A nanobody against a winged helix-turn-helix protein

The target was a winged helix-turn-helix domain-containing protein from an uncultured Acetatifactor species, and the sequence used may be just one domain of it. The binder was a nanobody of 114 residues.

Target sequence: MSCWCVLKRNECSQNVYRMDNVAIHEKEHMVLLDGNPVELKPMEYSLLLMLVRHPNMVFSREQLLQEVWGDRYFGETRTVDNHIAILRKKLNWSEKIVTVHRVGYKLEVR

Starting nanobody: QVQLVETGGGLVQPGGSLRLSCTASGFPLSKYLNTWYRQAPGKQRELVAVIGSIKGIGNYTDSVRGRFTISRDNTKNMVYLQMNSLKPEDTAVYYCNVSGGDSWGQGTQVTVSS

This is the structural model for those sequences.
């Protein structure tokens, strides 16, 4: 199910998430860093969206795998680590995406 | 037709407990990551708890971890928030939603007065 319209707008709402120097235009699947487009693969984008929607909440790798990749994905949890590393690099968010040792990851916003 | 209705709020003393309920109509809650938010007077709406879309794993912000428990009943299309050890700073209007949802119910008032 991909449709935001299920949540009862006659047209899909455009959501923009802004965090530091990053803007996420959800309808266009577009990410800007300092106003410049950044290319993210579909699952990189989906993971980013999960994090920005739930700031300051620590998610385990298993929970991120399940909510972002779905319940039918049987791959390794290391996939989450790889995508986190890519997001940190592409967005210059090494300090924003925090590893909580032995627990998981959070997007820290203050 | 998409509606979220929060109930179960009230006035309690510090250390007390309340159980909030969220009923959704027009869509199945189990397809989405379900959320509870709260908004105190003069403050922005803040995330409190989430429950996973499939396995129903609860997760919480630090301010409520260990005191609040989120749960879901898929057969009734309902989500709950059990709030224990309530503090005056928990006073707020509580709203349920789905992650990323922009349609809001009226919320339910929780007042913890010393």
């Amino acid at each position: 199910m991909s449709c935001w319209c299920v949540l009862k707008r006659n047209e899909c709402s455009q959501n923009v998430y802004r965090m530091d120097n990053v803007a996420i235009h959800e309808k266009e699947h577009m990410v800007l860093l300092d106003g410049n487009p950044v290319e993210l693969k579909p699952m990189e984008y989906s993971l980013l969206l999960m994090l920005v929607r739930h700031p300051n909440m620590v998610f385990s790798r298993e929970q991120l795998l399940q909510e972002v990749w779905g319940d039918r994905y049987f791959g390794e949890t290391r996939t989450v680590d790889n995508h986190i590393a890519i997001l940190r690099k592409k967005l210059n968010w090494s300090e924003k995406i925090v590893t909580v040792h032995r627990v998981g990851y959070k997007l820290e916003v203050r | 037709q998409v509606q979220l209705v929060e109930t179960g709020g009230g006035l309690v003393q510090p250390g007390g407990s309340l159980r909030l309920s969220c009923t959704a109509s027009g869509f199945p809650l189990s397809k989405y990551l379900n959320t509870w938010y709260r908004q105190a007077p003069g403050k922005q709406r803040e995330l409190v708890a989430v429950i996973g879309s499939i396995k129903g794993i609860g997760n919480y912000t630090d301010s409520v971890r260990g005191r609040f428990t989120i749960s879901r009943d898929n057969t009734k299309n309902m989500v709950y928030l059990q709030m224990n050890s309530l503090k005056p700073e928990d006073t707020a209007v509580y709203y349920c939603n789905v992650s990323g949802g922009d349609s809001w119910g009226q919320g339910t008032q929780v007042t913890v007065s010393s």

Residues are numbered sequentially along each chain, with no antibody numbering scheme. The site combined helical residues of the target, including M50, R53, Q63, Q66 and E67, with a loop running from H54 to F59. The nanobody met it largely through CDR2, helped by L33 in CDR1, L47 in the framework and S99 in CDR3.

All structures and binding outcomes here were computed predictions, and none was measured. Each design made one replacement in the current lead, initially the starting nanobody, and was compared with that lead.

The first design was G100→K in CDR3, where the glycine had only grazed the target's Y17 and R53. Predicted affinity decreased. The nanobody shifted, and the lysine made only faint contact with R53. Binder W104 picked up packing against target W4, but binder S99 lost its hydrogen bond to target H54. Adding a side chain may have disturbed how the loop sat.

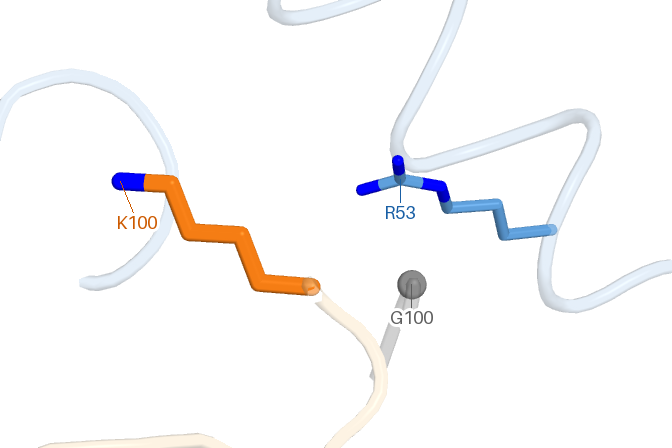
G100→K near target R53, with the old binder laid onto the new pose; in the close-ups the old side chain is gray, the new one orange and target residues blue. These views use one predicted model apiece and draw its polar contacts as dashes; a bond that most other predictions lack is treated as absent in the text.

S53→W changed a CDR2 serine that hydrogen-bonded to the target's E67 through both backbone and side chain. The modelled interaction got much weaker, and no reliable pose emerged. Tryptophan's broad, rigid double ring was probably hard to accommodate beside the glutamate.

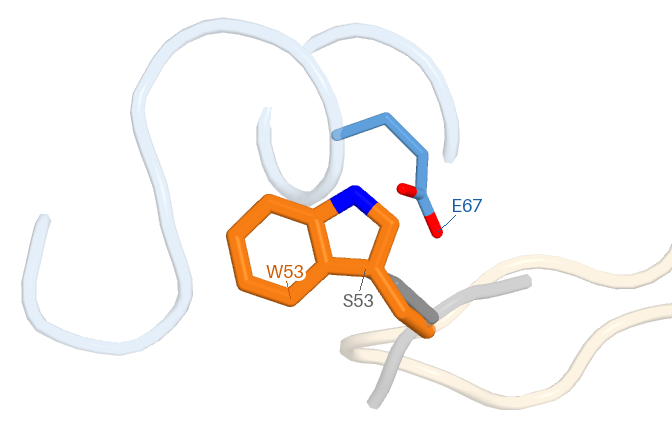
S53→W beside target E67, with the variant laid onto the earlier pose.

In V50→K, the CDR2 valine being replaced had rested against the target's M57 and F59. This was predicted to impair binding severely. The model could not place the nanobody with confidence, plausibly because burying a charged amine against methionine and phenylalanine costs it water and offers no compensating partner.

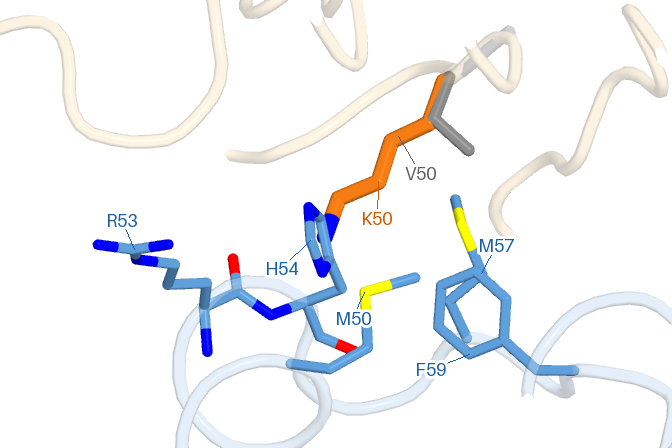
V50→K near target M50, H54, M57 and F59, with the variant laid onto the earlier pose.

G100→P returned to the glycine at the edge of target Y17 and R53. The design was far inferior by the score. Proline hardly reached R53, the pose moved, and two contacts disappeared: binder I54 against target Q66, and the hydrogen bond from binder S99 to target H54. Proline restricts the backbone, so the loop may have needed glycine's freedom.

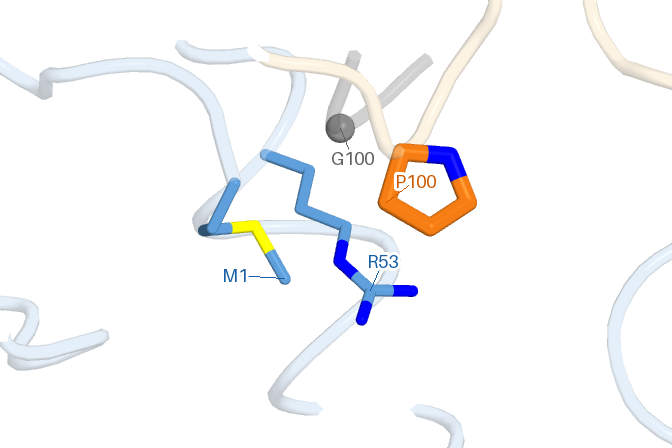
G100→P with target M1 and R53, the old binder laid onto the new pose.

S53→H put a histidine in place of the serine with its pair of hydrogen bonds to target E67. Predicted affinity was about unchanged, and the serine stayed. Histidine hydrogen-bonded to E67, although the backbone bond was gone. A polar ring smaller than tryptophan's could apparently serve the glutamate adequately.

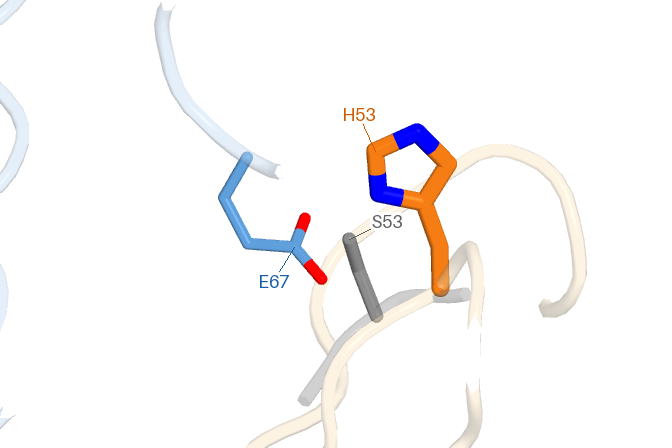
S53→H next to target E67.

Next came N59→R in CDR2. The asparagine had packed against target M57 and hydrogen-bonded to both Q63 and the backbone of V58. Predicted affinity fell sharply, with no dependable pose. Asparagine's short amide can donate and accept hydrogen bonds, and a long, charged arginine probably could not reproduce that close fit.

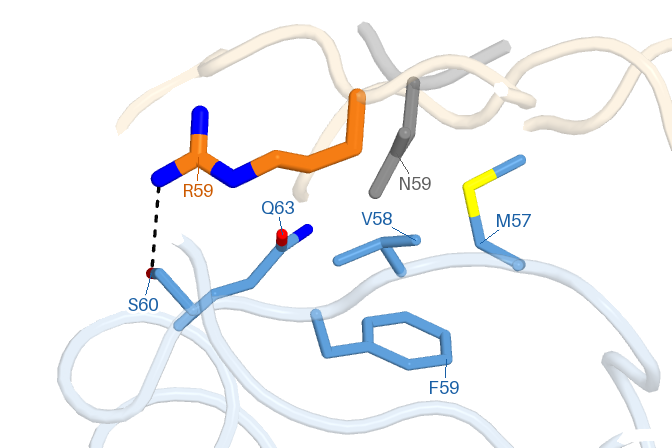
N59→R among target M57, V58, F59 and Q63.

G100→F placed an aromatic ring where glycine had skimmed target Y17 and R53. The modelled interaction got weaker. In a shifted pose, the ring packed against target S46, L49 and M50. Binder L33 traded target M50 for F59, binder T35 met target H54, and binder Y37 hydrogen-bonded to the backbone of target R53. However, binder I54 and K55 lost their packing on target D71 and Q66, respectively. The new contacts seem not to have repaid the disturbance to CDR2.

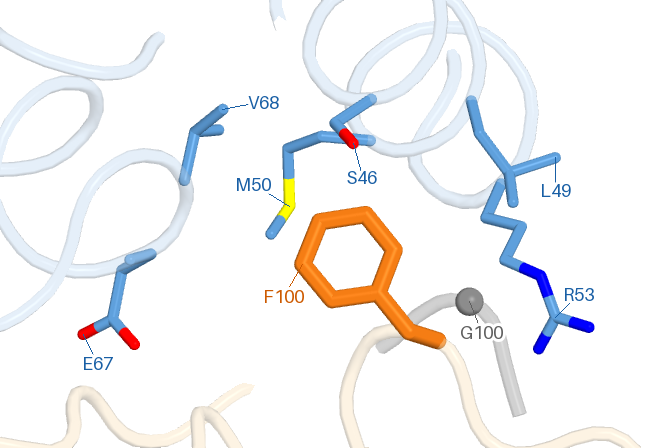
G100→F near target S46, L49, M50 and R53, the old binder laid onto the new pose.

I57→N replaced a CDR2 isoleucine that just brushed the target's Q63. It was predicted to impair binding greatly, and the complex could not be modelled confidently. So light a contact does not explain so large a loss, though the isoleucine may have helped support the loop.

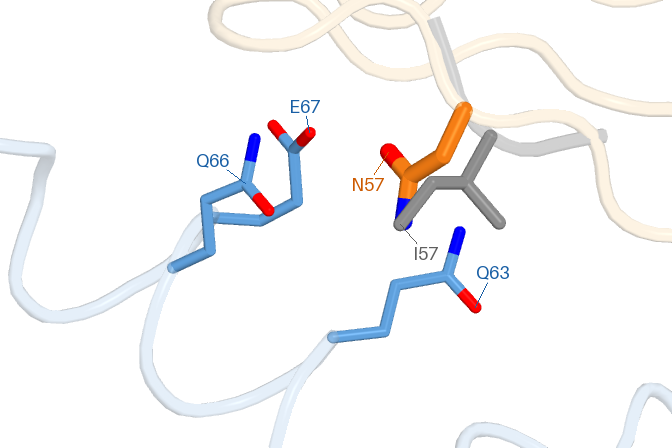
I57→N with target Q63, Q66 and E67.

S99→Q lengthened the CDR3 residue that hydrogen-bonded to target H54. This design was inferior by the score. The glutamine lost that bond and only grazed target R53, while the nanobody moved and its I54 came off target Q66. Serine's short reach probably suited the distance to the histidine.

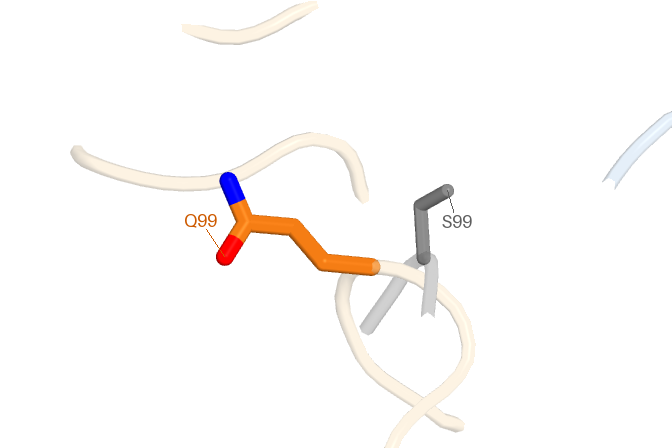
S99→Q, the old binder laid onto the new pose, with no target residue close enough to draw.

I57→H brought an imidazole to the position where isoleucine lightly met target Q63. The modelled interaction became far weaker. Histidine made similarly faint contact with Q63, and the pose shifted. The contacts leave this unexplained, although histidine, like asparagine, offers less nonpolar surface than isoleucine.

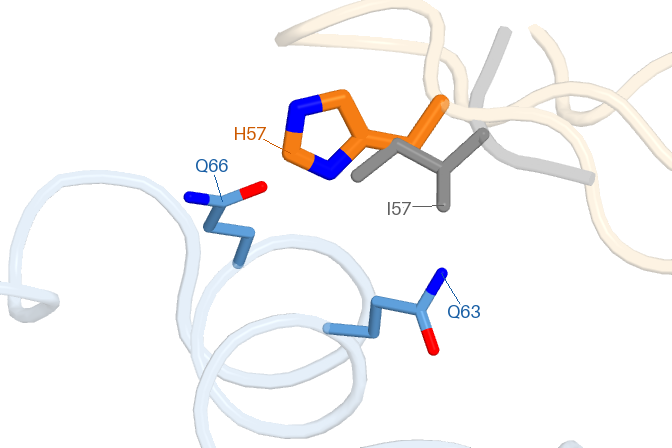
I57→H near target Q63 and Q66.

With S99→Y, the serine hydrogen-bonded to target H54 gave way to a large aromatic residue. Predicted affinity decreased steeply. Tyrosine packed against target M50, R53 and H54 and hydrogen-bonded to the backbone of M50, but the pose changed. As with glutamine, making room for a larger side chain seems to have cost more than it brought.

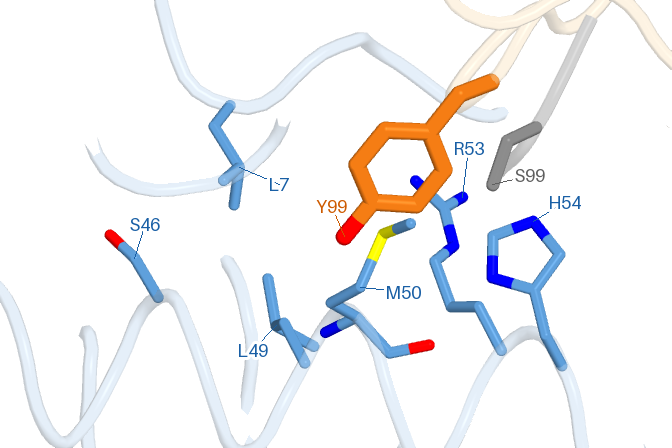
S99→Y among target L49, M50, R53 and H54.

G100→E introduced a negative charge at the glycine that lay just within reach of target Y17 and R53. The replacement was predicted to impair binding. Glutamate packed against R53 and formed a salt bridge with it, yet the nanobody shifted again. Positive, negative, aromatic and cyclic side chains had all displaced the pose, suggesting that glycine's small size or flexibility mattered more than an added contact.

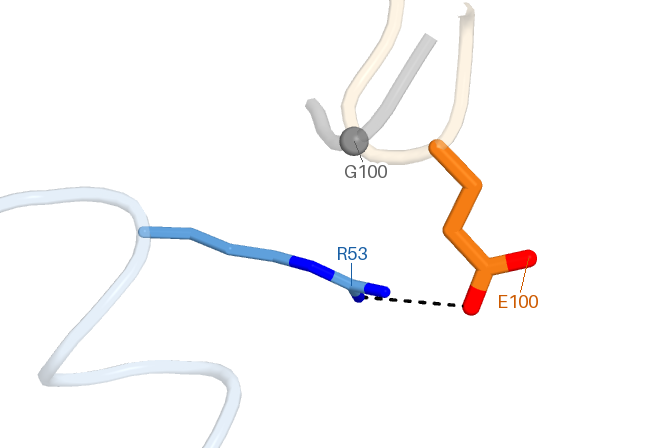
G100→E beside target R53, the old binder laid onto the new pose.

G52→D altered a CDR2 glycine in marginal contact with target E67. The design was greatly inferior by the score and yielded no trustworthy pose. An aspartate here would bring a negative charge close to the glutamate, so repulsion and the cost of burying a charge were likely causes.

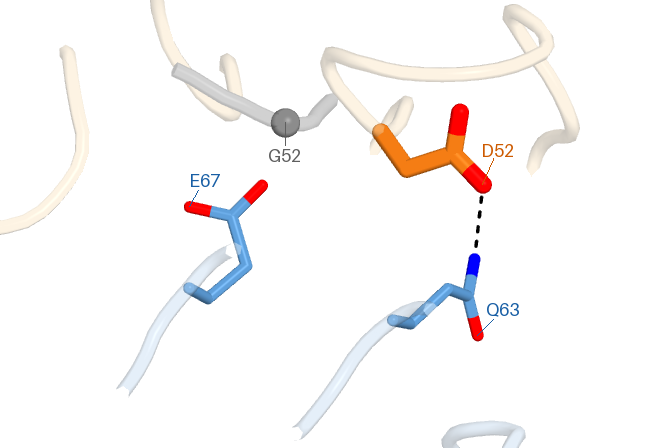
G52→D near target Q63 and E67.

I57→Y put a tyrosine in place of the isoleucine that brushed target Q63. Predicted affinity increased, and this design became the current lead. Tyrosine packed against Q63 more fully. Its large ring may have provided a surface for the glutamine to lie against, one that the smaller, more polar asparagine and histidine could not supply.

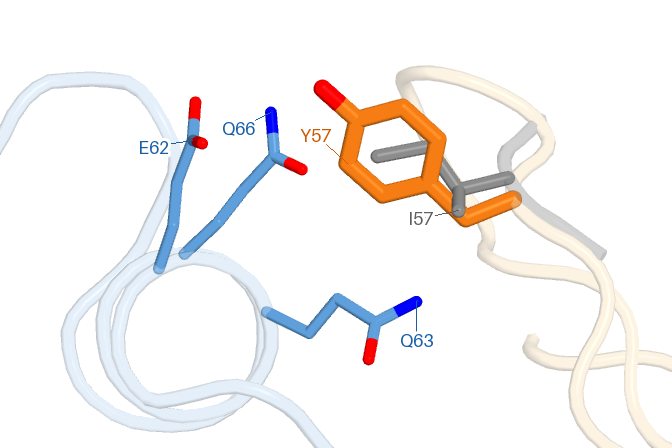
I57→Y with target E62, Q63 and Q66.

G52→L, made with Y57 in place, changed the glycine that had scarcely reached target E67. The modelled interaction got stronger, and the design carrying both replacements became the current lead. Leucine packed against target F59, Q63 and E67. Nearby, binder V50 packed on target F59, and binder I54 gained contact with E67. The leucine appears to have filled a gap, covering the phenylalanine and the nonpolar parts of the two polar side chains without adding charge.

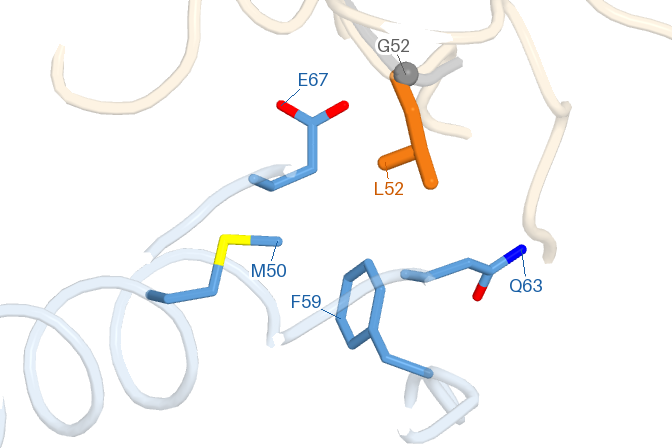
G52→L among target M50, F59, Q63 and E67.

N59→Y replaced the asparagine that, in the current lead, packed against target M57 and F59 and hydrogen-bonded to Q63 and the V58 backbone. This was predicted to impair binding heavily, and no convincing pose was found. Like arginine, tyrosine was probably too large to take over the amide's closely spaced bonds.

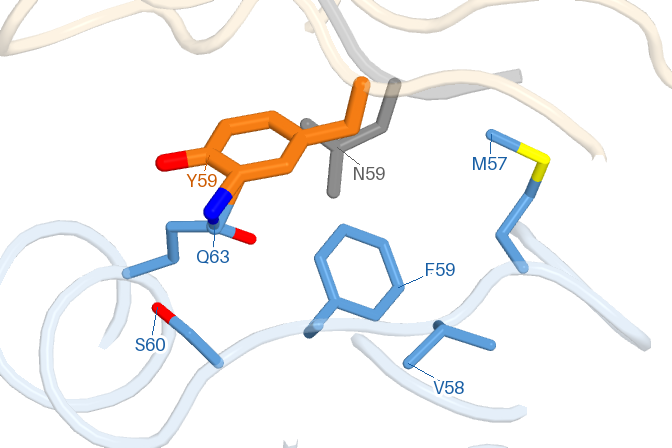
N59→Y among target M57, V58, F59 and Q63.

L52→R exchanged the leucine lying against target F59, Q63 and E67 for an arginine. Predicted affinity dropped markedly, and the nanobody's placement became uncertain. Pairing with E67 might have seemed possible, but charges of both signs had now fared badly here, which suggests a partly buried space suited to a nonpolar side chain.

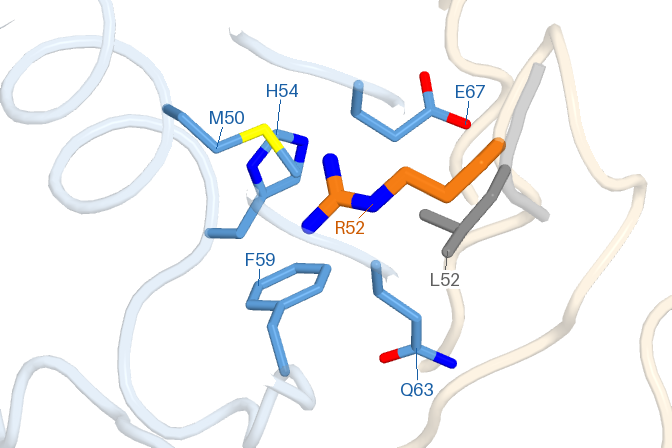
L52→R near target F59, Q63 and E67, with the variant laid onto the earlier pose.

S53→R changed the serine that still made two hydrogen bonds to target E67. The design was roughly level with the current lead by the score and was not carried forward. The arginine kept the backbone hydrogen bond and added a salt bridge to E67. That bridge perhaps only repaid the loss of the serine's side-chain bond, with a flexible arginine finding room where tryptophan had not.

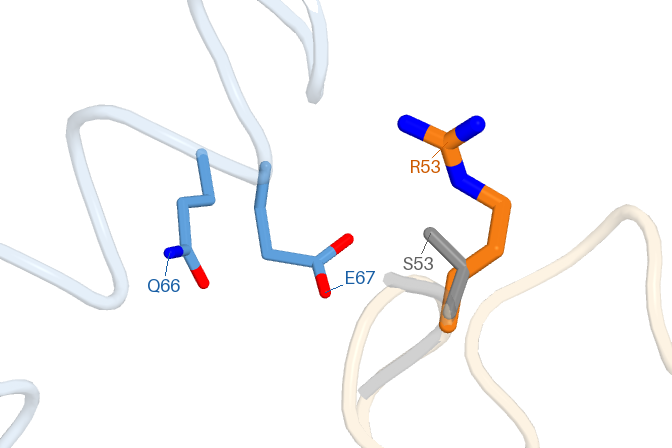
S53→R beside target Q66 and E67.

The best design overall was therefore I57→Y + G52→L. It was superior to the starting nanobody by the score, and its interface was predicted with confidence.

Final nanobody: QVQLVETGGGLVQPGGSLRLSCTASGFPLSKYLNTWYRQAPGKQRELVAVILSIKGYGNYTDSVRGRFTISRDNTKNMVYLQMNSLKPEDTAVYYCNVSGGDSWGQGTQVTVSS

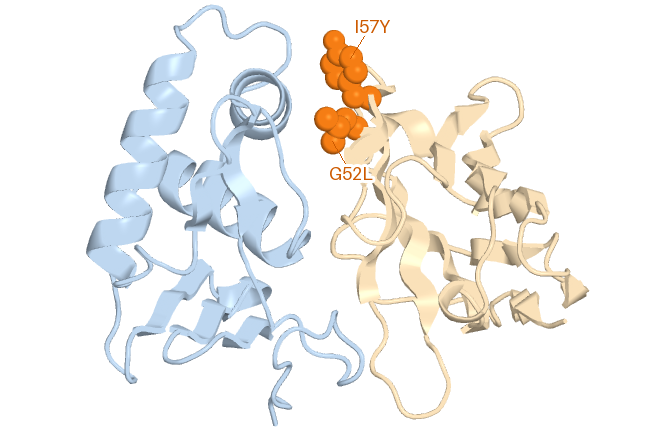
The whole final complex, with the target pale blue, the binder pale orange and the side chains that differ from the start as orange spheres.

For this target, the predictions favored nonpolar packing over M50, H54, M57 and F59, bordered by well-placed hydrogen bonds. Binder L33, L47 and V50 supplied that packing, and leucine at 52 extended it across target F59, Q63 and E67. Binder I54 and K55 lay against target Q66, with I54 also reaching E67 and D71, though none of L33, L47, I54 or K55 was varied. At binder position 57 the predictions preferred tyrosine, even though it was not among the main contacts in the final model.

The favored polar contacts came from short side chains: binder N59 for target Q63 and the V58 backbone, and binder S99 for target H54. Binder position 53 suited a hydrogen-bond donor for target E67, with serine, histidine and arginine performing about equally. Position 100 did best as glycine.

The predictions argued against lysine at binder position 50, either charge at 52, tryptophan at 53, asparagine or histidine at 57, and larger side chains at 59, 99 or 100. New contacts that came with a shifted pose never paid off, even when they included a salt bridge. The modelled gains came from adding packing at lightly engaged CDR2 positions while preserving the hydrogen bonds around them.